Side-chain changes in a nanobody against 8-oxo-dGTP diphosphatase

The target is 8-oxo-dGTP diphosphatase from Cyclobacteriaceae: MCNTLQVVCAIIVQNNRVLCAQRAENMSLPLKWEFPGGKIEPGESPENCLKREIKEELNLFIEVGKRLKSNVHTYGEGRQIELIPFLARIKGGDLQVREHKQVIWKGFHDLKNLDWAEADIPIMRVFVKNHSQIE

The starting nanobody, numbered sequentially along its chain, is: QLQLVESGGGLVQAGGSLRLSCTASGSPYNMGWFRQGPGKEREFVAVIYWYSGSTYYVDSVKGRFTISRDNAKNTLYLQMNSLKSEDTAVYYCAAYVGPYYDDAYWGKGTRVTVSS

Here is the predicted structure of the unmutated complex.
């Protein structure tokens, strides 16, 4: 547990599409696609972290729903992260891309076509499997 | 802390080639090249993931620039072919220590001037 960084992400669903974000070039995983989110700060609940990160990054107010199964991924040299996904929906705000290179809305069948960050891949695949009948 | 030293910049005519190097004091998670042209903000050029060898490029340099590494020498390279005047910039080496740690280590830069 001492070496595992905890990161939350939001699977934001609207009109049977998922909001996907491309990391900016000045980030440690440049140009990879992800579910938007961020690192949990000390003393912060995962849900409050997610609300804060989505507001900061995208200018959206979200309702955080079901917590889904996390993925523990090792990025080399023992750099382990736990990526913790939540279903979410937009409650307000006007979408503004503040930190990412871009965002797009993708249909469930098209999610696999993005160049996902490695930690996000298992989460994306489980989501597609579990929601393939939602179109 | 990682220390990064770039070299290989210079003056070259359009259509020519240069090879930039960046020697690191240790092995990062990934390394990349950025550049800053006159009156412009610093922009991404290319990145290589140190252990897997995967690479990414900005569209404007695809097919002309090649990023690579030599693990034994802790050295990052940028081979720049078919240079254009738009490639004139100070080129910076950058290194990241891990995923989600977005504060990069930076070199001092090496100047590339492409004359027409």
């Amino acid at each position: 547990m001492c070496n595992t960084l905890q990161v939350v992400c939001a699977i934001i669903v609207q009109n049977n599409r998922v909001l996907c974000a491309q990391r900016a070039e000045n980030m440690s995983l440049p140009l990879k696609w992800e579910f938007p989110g961020g690192k949990i700060e000390p003393g912060e609940s995962p849900e409050n972290c997610l609300k804060r990160e989505i507001k900061e990054e995208l200018n959206l107010f979200i309702e955080v729903g079901k917590r889904l199964k996390s993925n523990v991924h090792t990025y080399g040299e023992g750099r382990q992260i736990e990526l913790i996904p939540f279903l979410a929906r937009i409650k307000g705000g006007d979408l503004q891309v503040r930190e990412h290179k871009q965002v797009i809305w993708k249909g469930f069948h098209d999610l696999k076509n993005l160049d996902w960050a490695e930690a996000d891949i298992p989460i994306m695949r489980v989501f597609v499997k579990n929601h393939s009948q939602i179109e | 802390q990682l220390q990064l030293v770039e070299s290989g910049g210079g003056l070259v005519q359009a259509g020519g080639s240069l090879r930039l190097s960046c020697t690191a004091s240790g092995s990062p998670y990934n390394m990349g090249w950025f550049r800053q042209g006159p009156g412009k903000e610093r922009e991404f050029v290319a990145v290589i993931y140190w252990y897997s060898g995967s690479t990414y490029y900005v569209d404007s340099v695809k097919g002309r620039f090649t990023i690579s590494r030599d693990n034994a020498k802790n050295t990052l390279y940028l081979q720049m072919n078919s240079l254009k005047s738009e490639d004139t910039a100070v080129y910076y080496c950058a290194a990241y220590v891990g995923p989600y740690y977005d504060d990069a280590y930076w070199g001092k830069g090496t100047r590339v001037t492409v004359s027409s």

All structures, and the effect of every change, are inferred from computed predictions rather than measured.

1. Y49->R/P99->H replaces two binder residues that lie against target L29, with Y49 also touching target K32 and P99 target Y75 and R79. The predicted hold is far looser than that of the parent sequence. No reliable pose emerges; larger or charged polar groups may suit the surface around the leucine poorly.

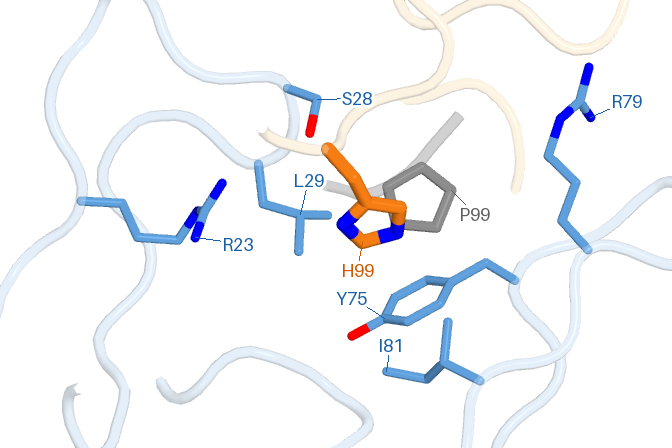
P99->H overlaid on the parent pose near target L29, Y75 and R79, with the old side chain gray, the new orange and the target blue. Dashes in these pictures mark polar contacts in a single prediction; some don't hold up in repeat predictions, and the text doesn't count them.

2. Y29->H/D102->Y alters a ring resting on target L29 and Y75 and an aspartate that forms a salt bridge with target R23 and hydrogen bonds with S28. Predicted binding weakens sharply. The binder cannot be placed with confidence, possibly because tyrosine cannot supply the charge pairing.

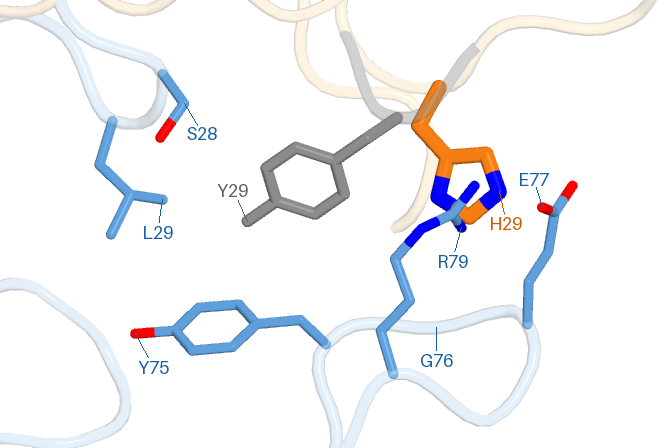
Y29->H overlaid on the parent pose beside target L29 and Y75.

3. In G98->Q/Y100->I, the glycine's backbone bonds to target S28, and the tyrosine lies among target V7, R23, L29, K39 and I81. Affinity is estimated to be far below the parent's. The pose is uncertain, but glutamine may crowd the loop, and isoleucine lacks the ring's reach.

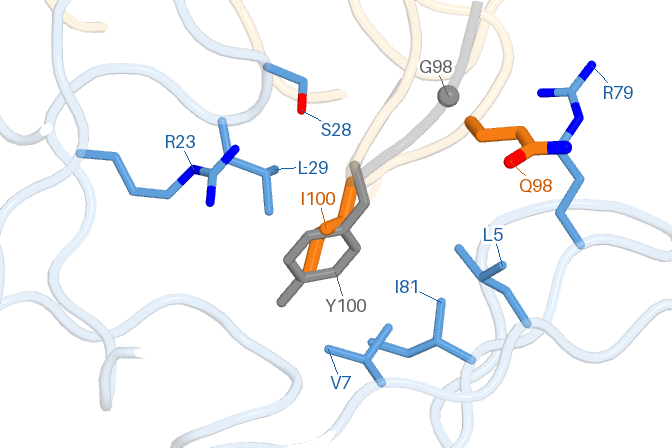
G98->Q/Y100->I among target V7, S28, L29 and I81.

4. Y29->F/P99->S changes two residues that both touch target L29 and Y75. The modelled hold becomes much looser. Without a dependable pose, contacts cannot show whether the missing hydroxyl or the missing proline ring matters.

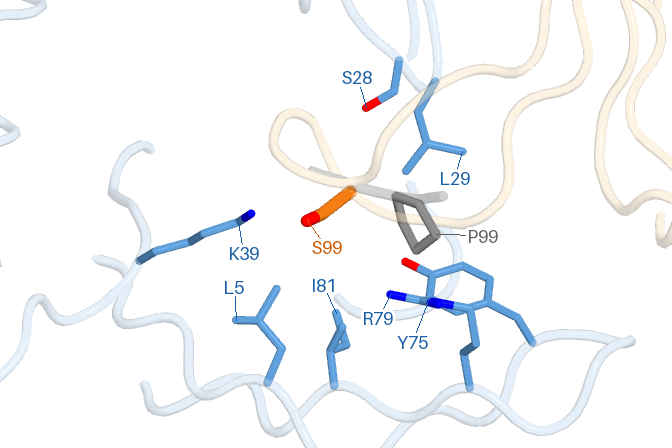
P99->S near target L29, Y75 and R79.

5. Y29->F/Y51->E removes the same hydroxyl and replaces a tyrosine hydrogen-bonded to target E77. Predicted binding improves, and the variant becomes the parent sequence. Binder F29 keeps its neighbours and adds target S28 and R79, while E51 only grazes target Y75 and G76. Broader ring packing may help, though neither change is isolated. P99->S now looks the likelier cause of the previous loss.

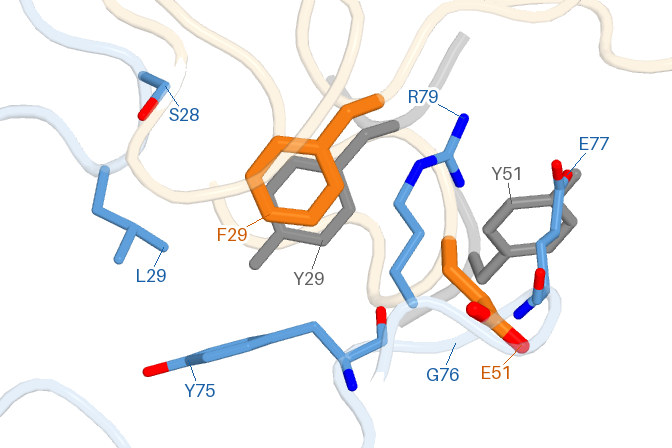
Y29->F/Y51->E with target L29, Y75, E77 and R79.

6. P28->T/N30->V replaces a proline that brushes target R79 and an asparagine bonded to the backbone of target S28. Estimated affinity is higher than the parent's, and both changes carry forward. V30 rests on target P30, and binder Y49 gains a bond to the backbone of target L29, although binder S27 loses one to target R79. A nonpolar partner plausibly suits the target's proline.

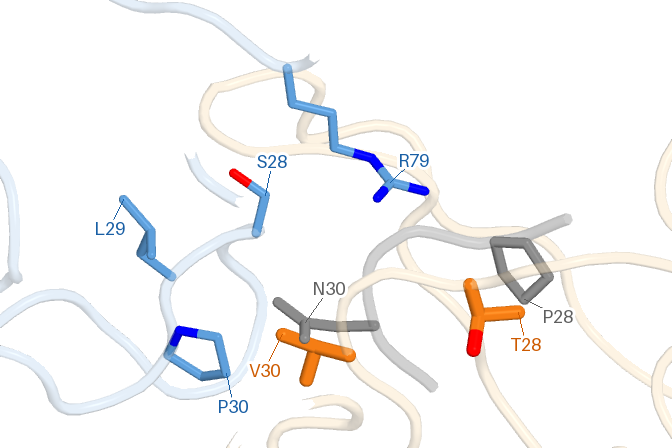
P28->T/N30->V beside target S28, P30 and R79.

7. P99->S/Y100->R alters the proline against target L29, Y75 and R79 and the tyrosine reaching target L5, V7, K39 and I81. The computed hold is far looser. No convincing pose forms; serine may relax the loop, and arginine would bring positive charge beside a lysine and aliphatic groups.

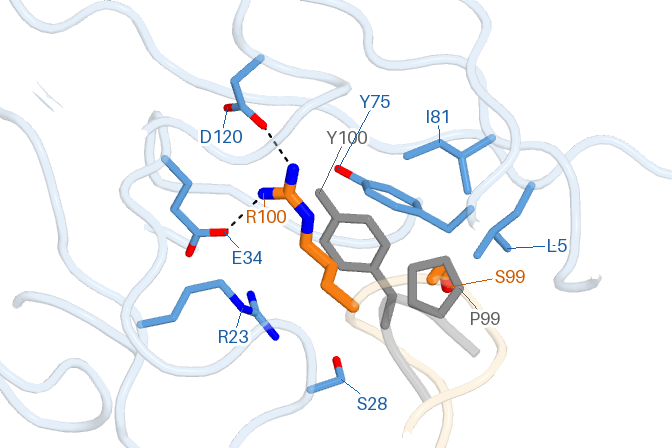
P99->S/Y100->R near target L5, E34, Y75 and I81.

8. S54->T/G98->A changes a serine without steady contact and a glycine that now only skims target S28 and R79. Binding is predicted to improve, making this the parent sequence. T54 lightly touches target K32, and A98 stays as peripheral as the glycine. The contacts do not explain the gain, though alanine might stiffen the loop.

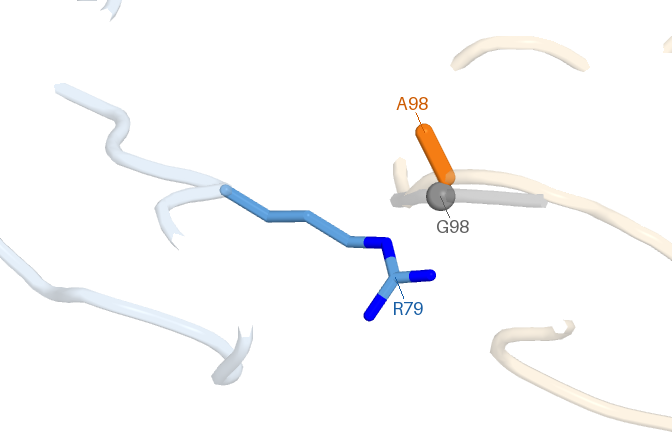
G98->A next to target R79.

9. V30->L/Y101->D replaces the binder's contacts with target P30 and L5, respectively. Estimated affinity falls far below the parent's. L30 touches target S28 and P30, but D101 leaves target L5, and binder Y49 loses its bonds to the target backbone. Leucine may displace that tyrosine, or aspartate may forfeit useful nonpolar packing.

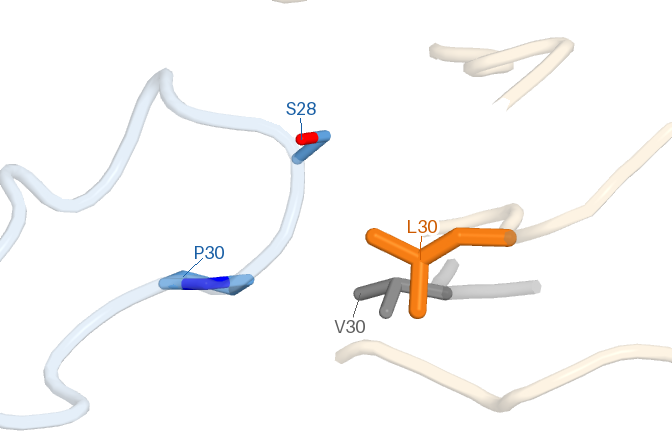
V30->L against target S28 and P30.

10. F29->L/P99->S removes two rings that share target L29, Y75 and R79. The expected hold is much looser. Binder L29 retains only target Y75, and S99 merely brushes target S28, suggesting that the smaller residues leave this patch poorly covered.

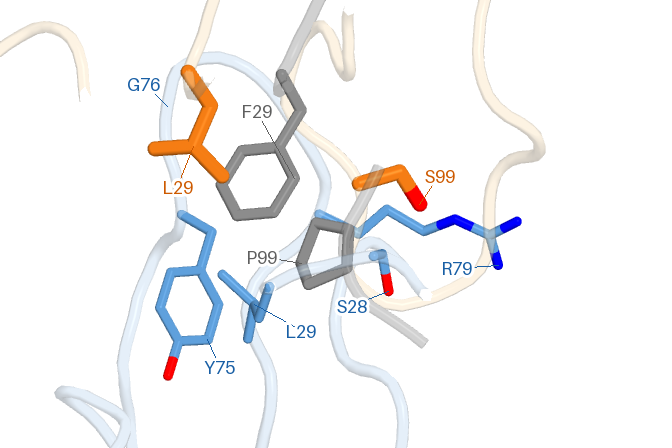
F29->L/P99->S with target L29, Y75 and R79.

11. P99->Y/Y100->F changes that same proline and the tyrosine whose backbone bonds to target S28 and K39. Modelled binding weakens greatly. Y99 reaches target L29, Y75 and I81 and bonds to S28, while F100 keeps only target L5 and V7. The bulky new ring probably pushes its neighbour out of place.

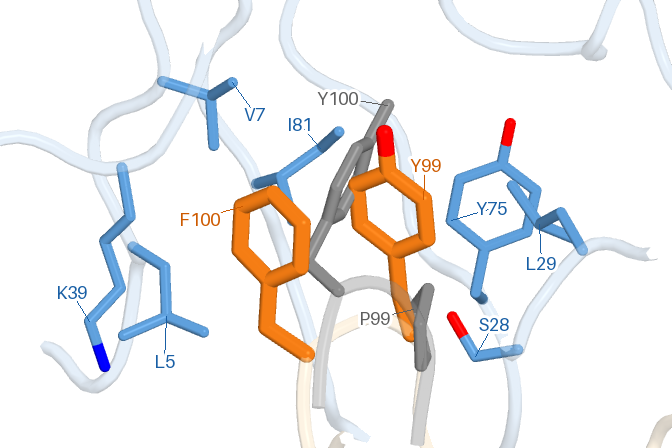
P99->Y/Y100->F among target L5, V7, Y75 and I81.

12. E51->D/A98->S alters marginal contacts, the glutamate with target G76 and the alanine with target S28 and R79. Affinity is estimated to be lower than the parent's. D51 has no steady partner, S98 grazes target R79, and binder Y56 loses its bond to target K32. The cost may be indirect, through a small shift in seating.

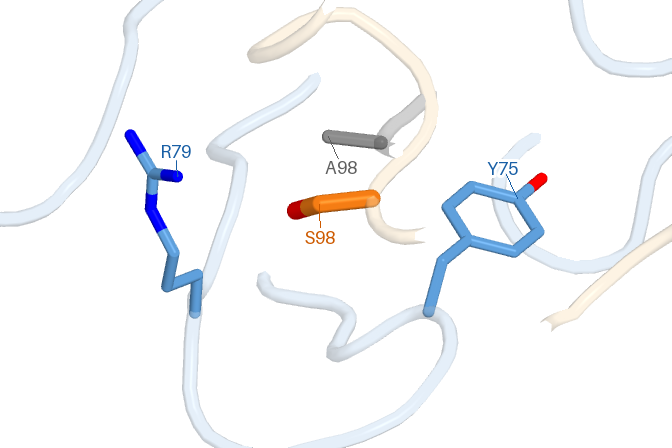
A98->S near target Y75 and R79.

13. Y100->F/D102->G trims the ring lying against target L5, V7, L29, K39 and I81 and removes the carboxylate paired with target R23. The predicted hold loosens. F100 keeps its backbone bonds and much of its packing, whereas G102 makes no lasting contact. Loss of the aspartate's network seems the likelier cause, although the hydroxyl may also count.

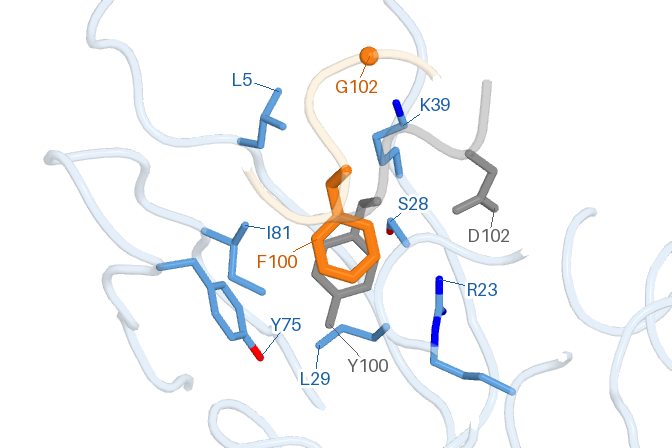
Y100->F/D102->G with target R23, S28, K39 and I81.

14. Y96->F/D102->R changes a tyrosine bonded to the backbone of target N26 and M27, along with the same aspartate. Computed binding weakens sharply. F96 still packs but cannot make those bonds, and R102 finds no stable partner, perhaps repelled by target R23.

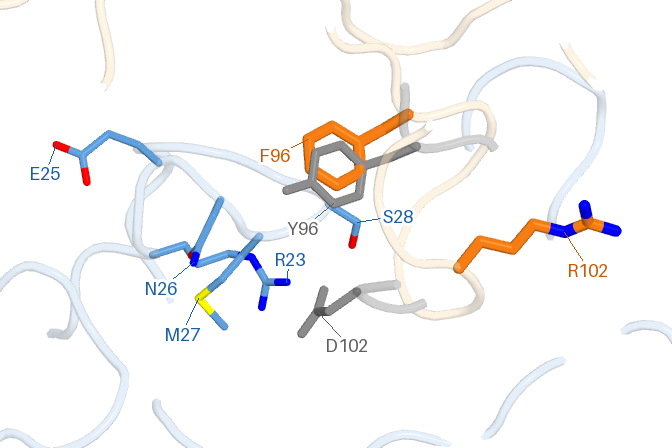
Y96->F/D102->R beside target R23, N26 and M27.

15. F29->Y/P99->A again alters the pair covering target L29, Y75 and R79. Estimated affinity is below the parent's. Binder Y29 bonds to the backbone of target S28 but leaves Y75, and neither new residue rests on target R79. Thinner coverage of the patch probably outweighs the added bond.

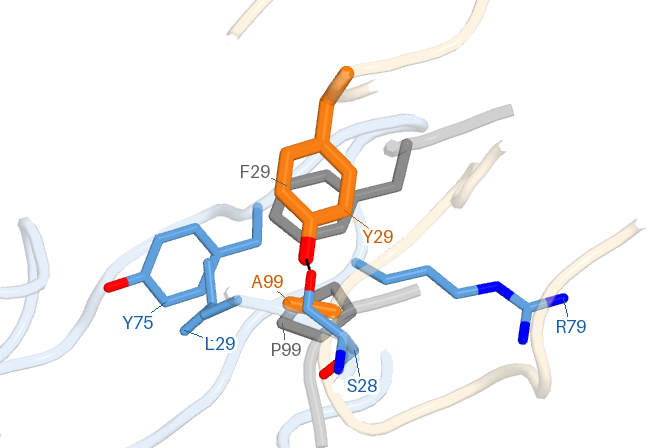
F29->Y/P99->A with target S28, L29, Y75 and R79.

16. Y56->R/D102->F replaces a tyrosine bonded to target K32 and D115 and the aspartate that engages target R23 and S28. The predicted hold is far looser. No trustworthy pose remains, plausibly because two polar anchors are disturbed together.

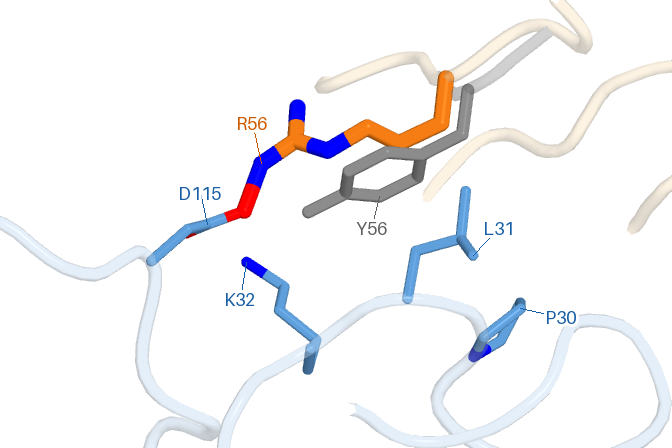
Y56->R near target L31, K32 and D115.

17. F29->Q/Y96->F removes the ring on target L29, Y75 and R79 and the hydroxyl facing target N26 and M27. Binding is expected to weaken greatly. The binder shifts, leaving Q29 on target Y75 alone and F96 on target S28 and P30. The lost packing and hydrogen bonds may both have helped set its orientation.

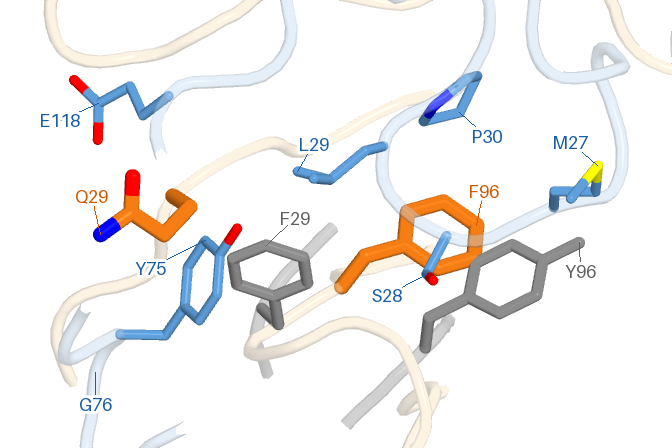
F29->Q/Y96->F among target S28, P30 and Y75.

The best design comes from trial 8, carries P28->T/Y29->F/N30->V/Y51->E/S54->T/G98->A, and is predicted to bind far better than the start: QLQLVESGGGLVQAGGSLRLSCTASGSTFVMGWFRQGPGKEREFVAVIYWESGTTYYVDSVKGRFTISRDNAKNTLYLQMNSLKSEDTAVYYCAAYVAPYYDDAYWGKGTRVTVSS

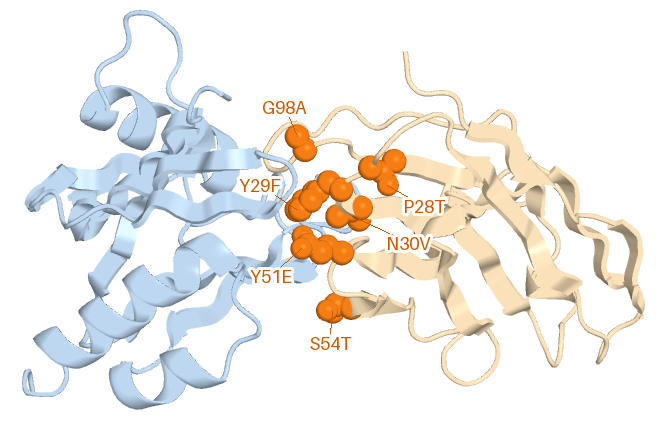
The final complex, with the target pale blue, the binder pale orange and side chains that differ from the start as orange spheres.

The predictions favor a binder that covers the target's nonpolar side chains while hydrogen-bonding to the loop from target N26 to P30. Binder F29 and P99 supply rings for target L29, Y75 and R79. Binder Y100 places a large aromatic group among target L5, V7 and I81, with binder Y101 also on L5. The polar anchors are an acid at binder 102 for target R23 and S28, tyrosines at 49 and 96 for the loop backbone, and a tyrosine at 56 for target K32 and D115.

The predicted gains leave those anchors in place and include phenylalanine at binder 29, valine at 30 and alanine at 98, although each arrives with a second change and none earns sole credit. The same caution applies to what the predictions disfavor: replacing P99, losing the charge at 102, removing the hydroxyl at 96, or putting nonaromatic residues at 29, 49, 56, 100 or 101.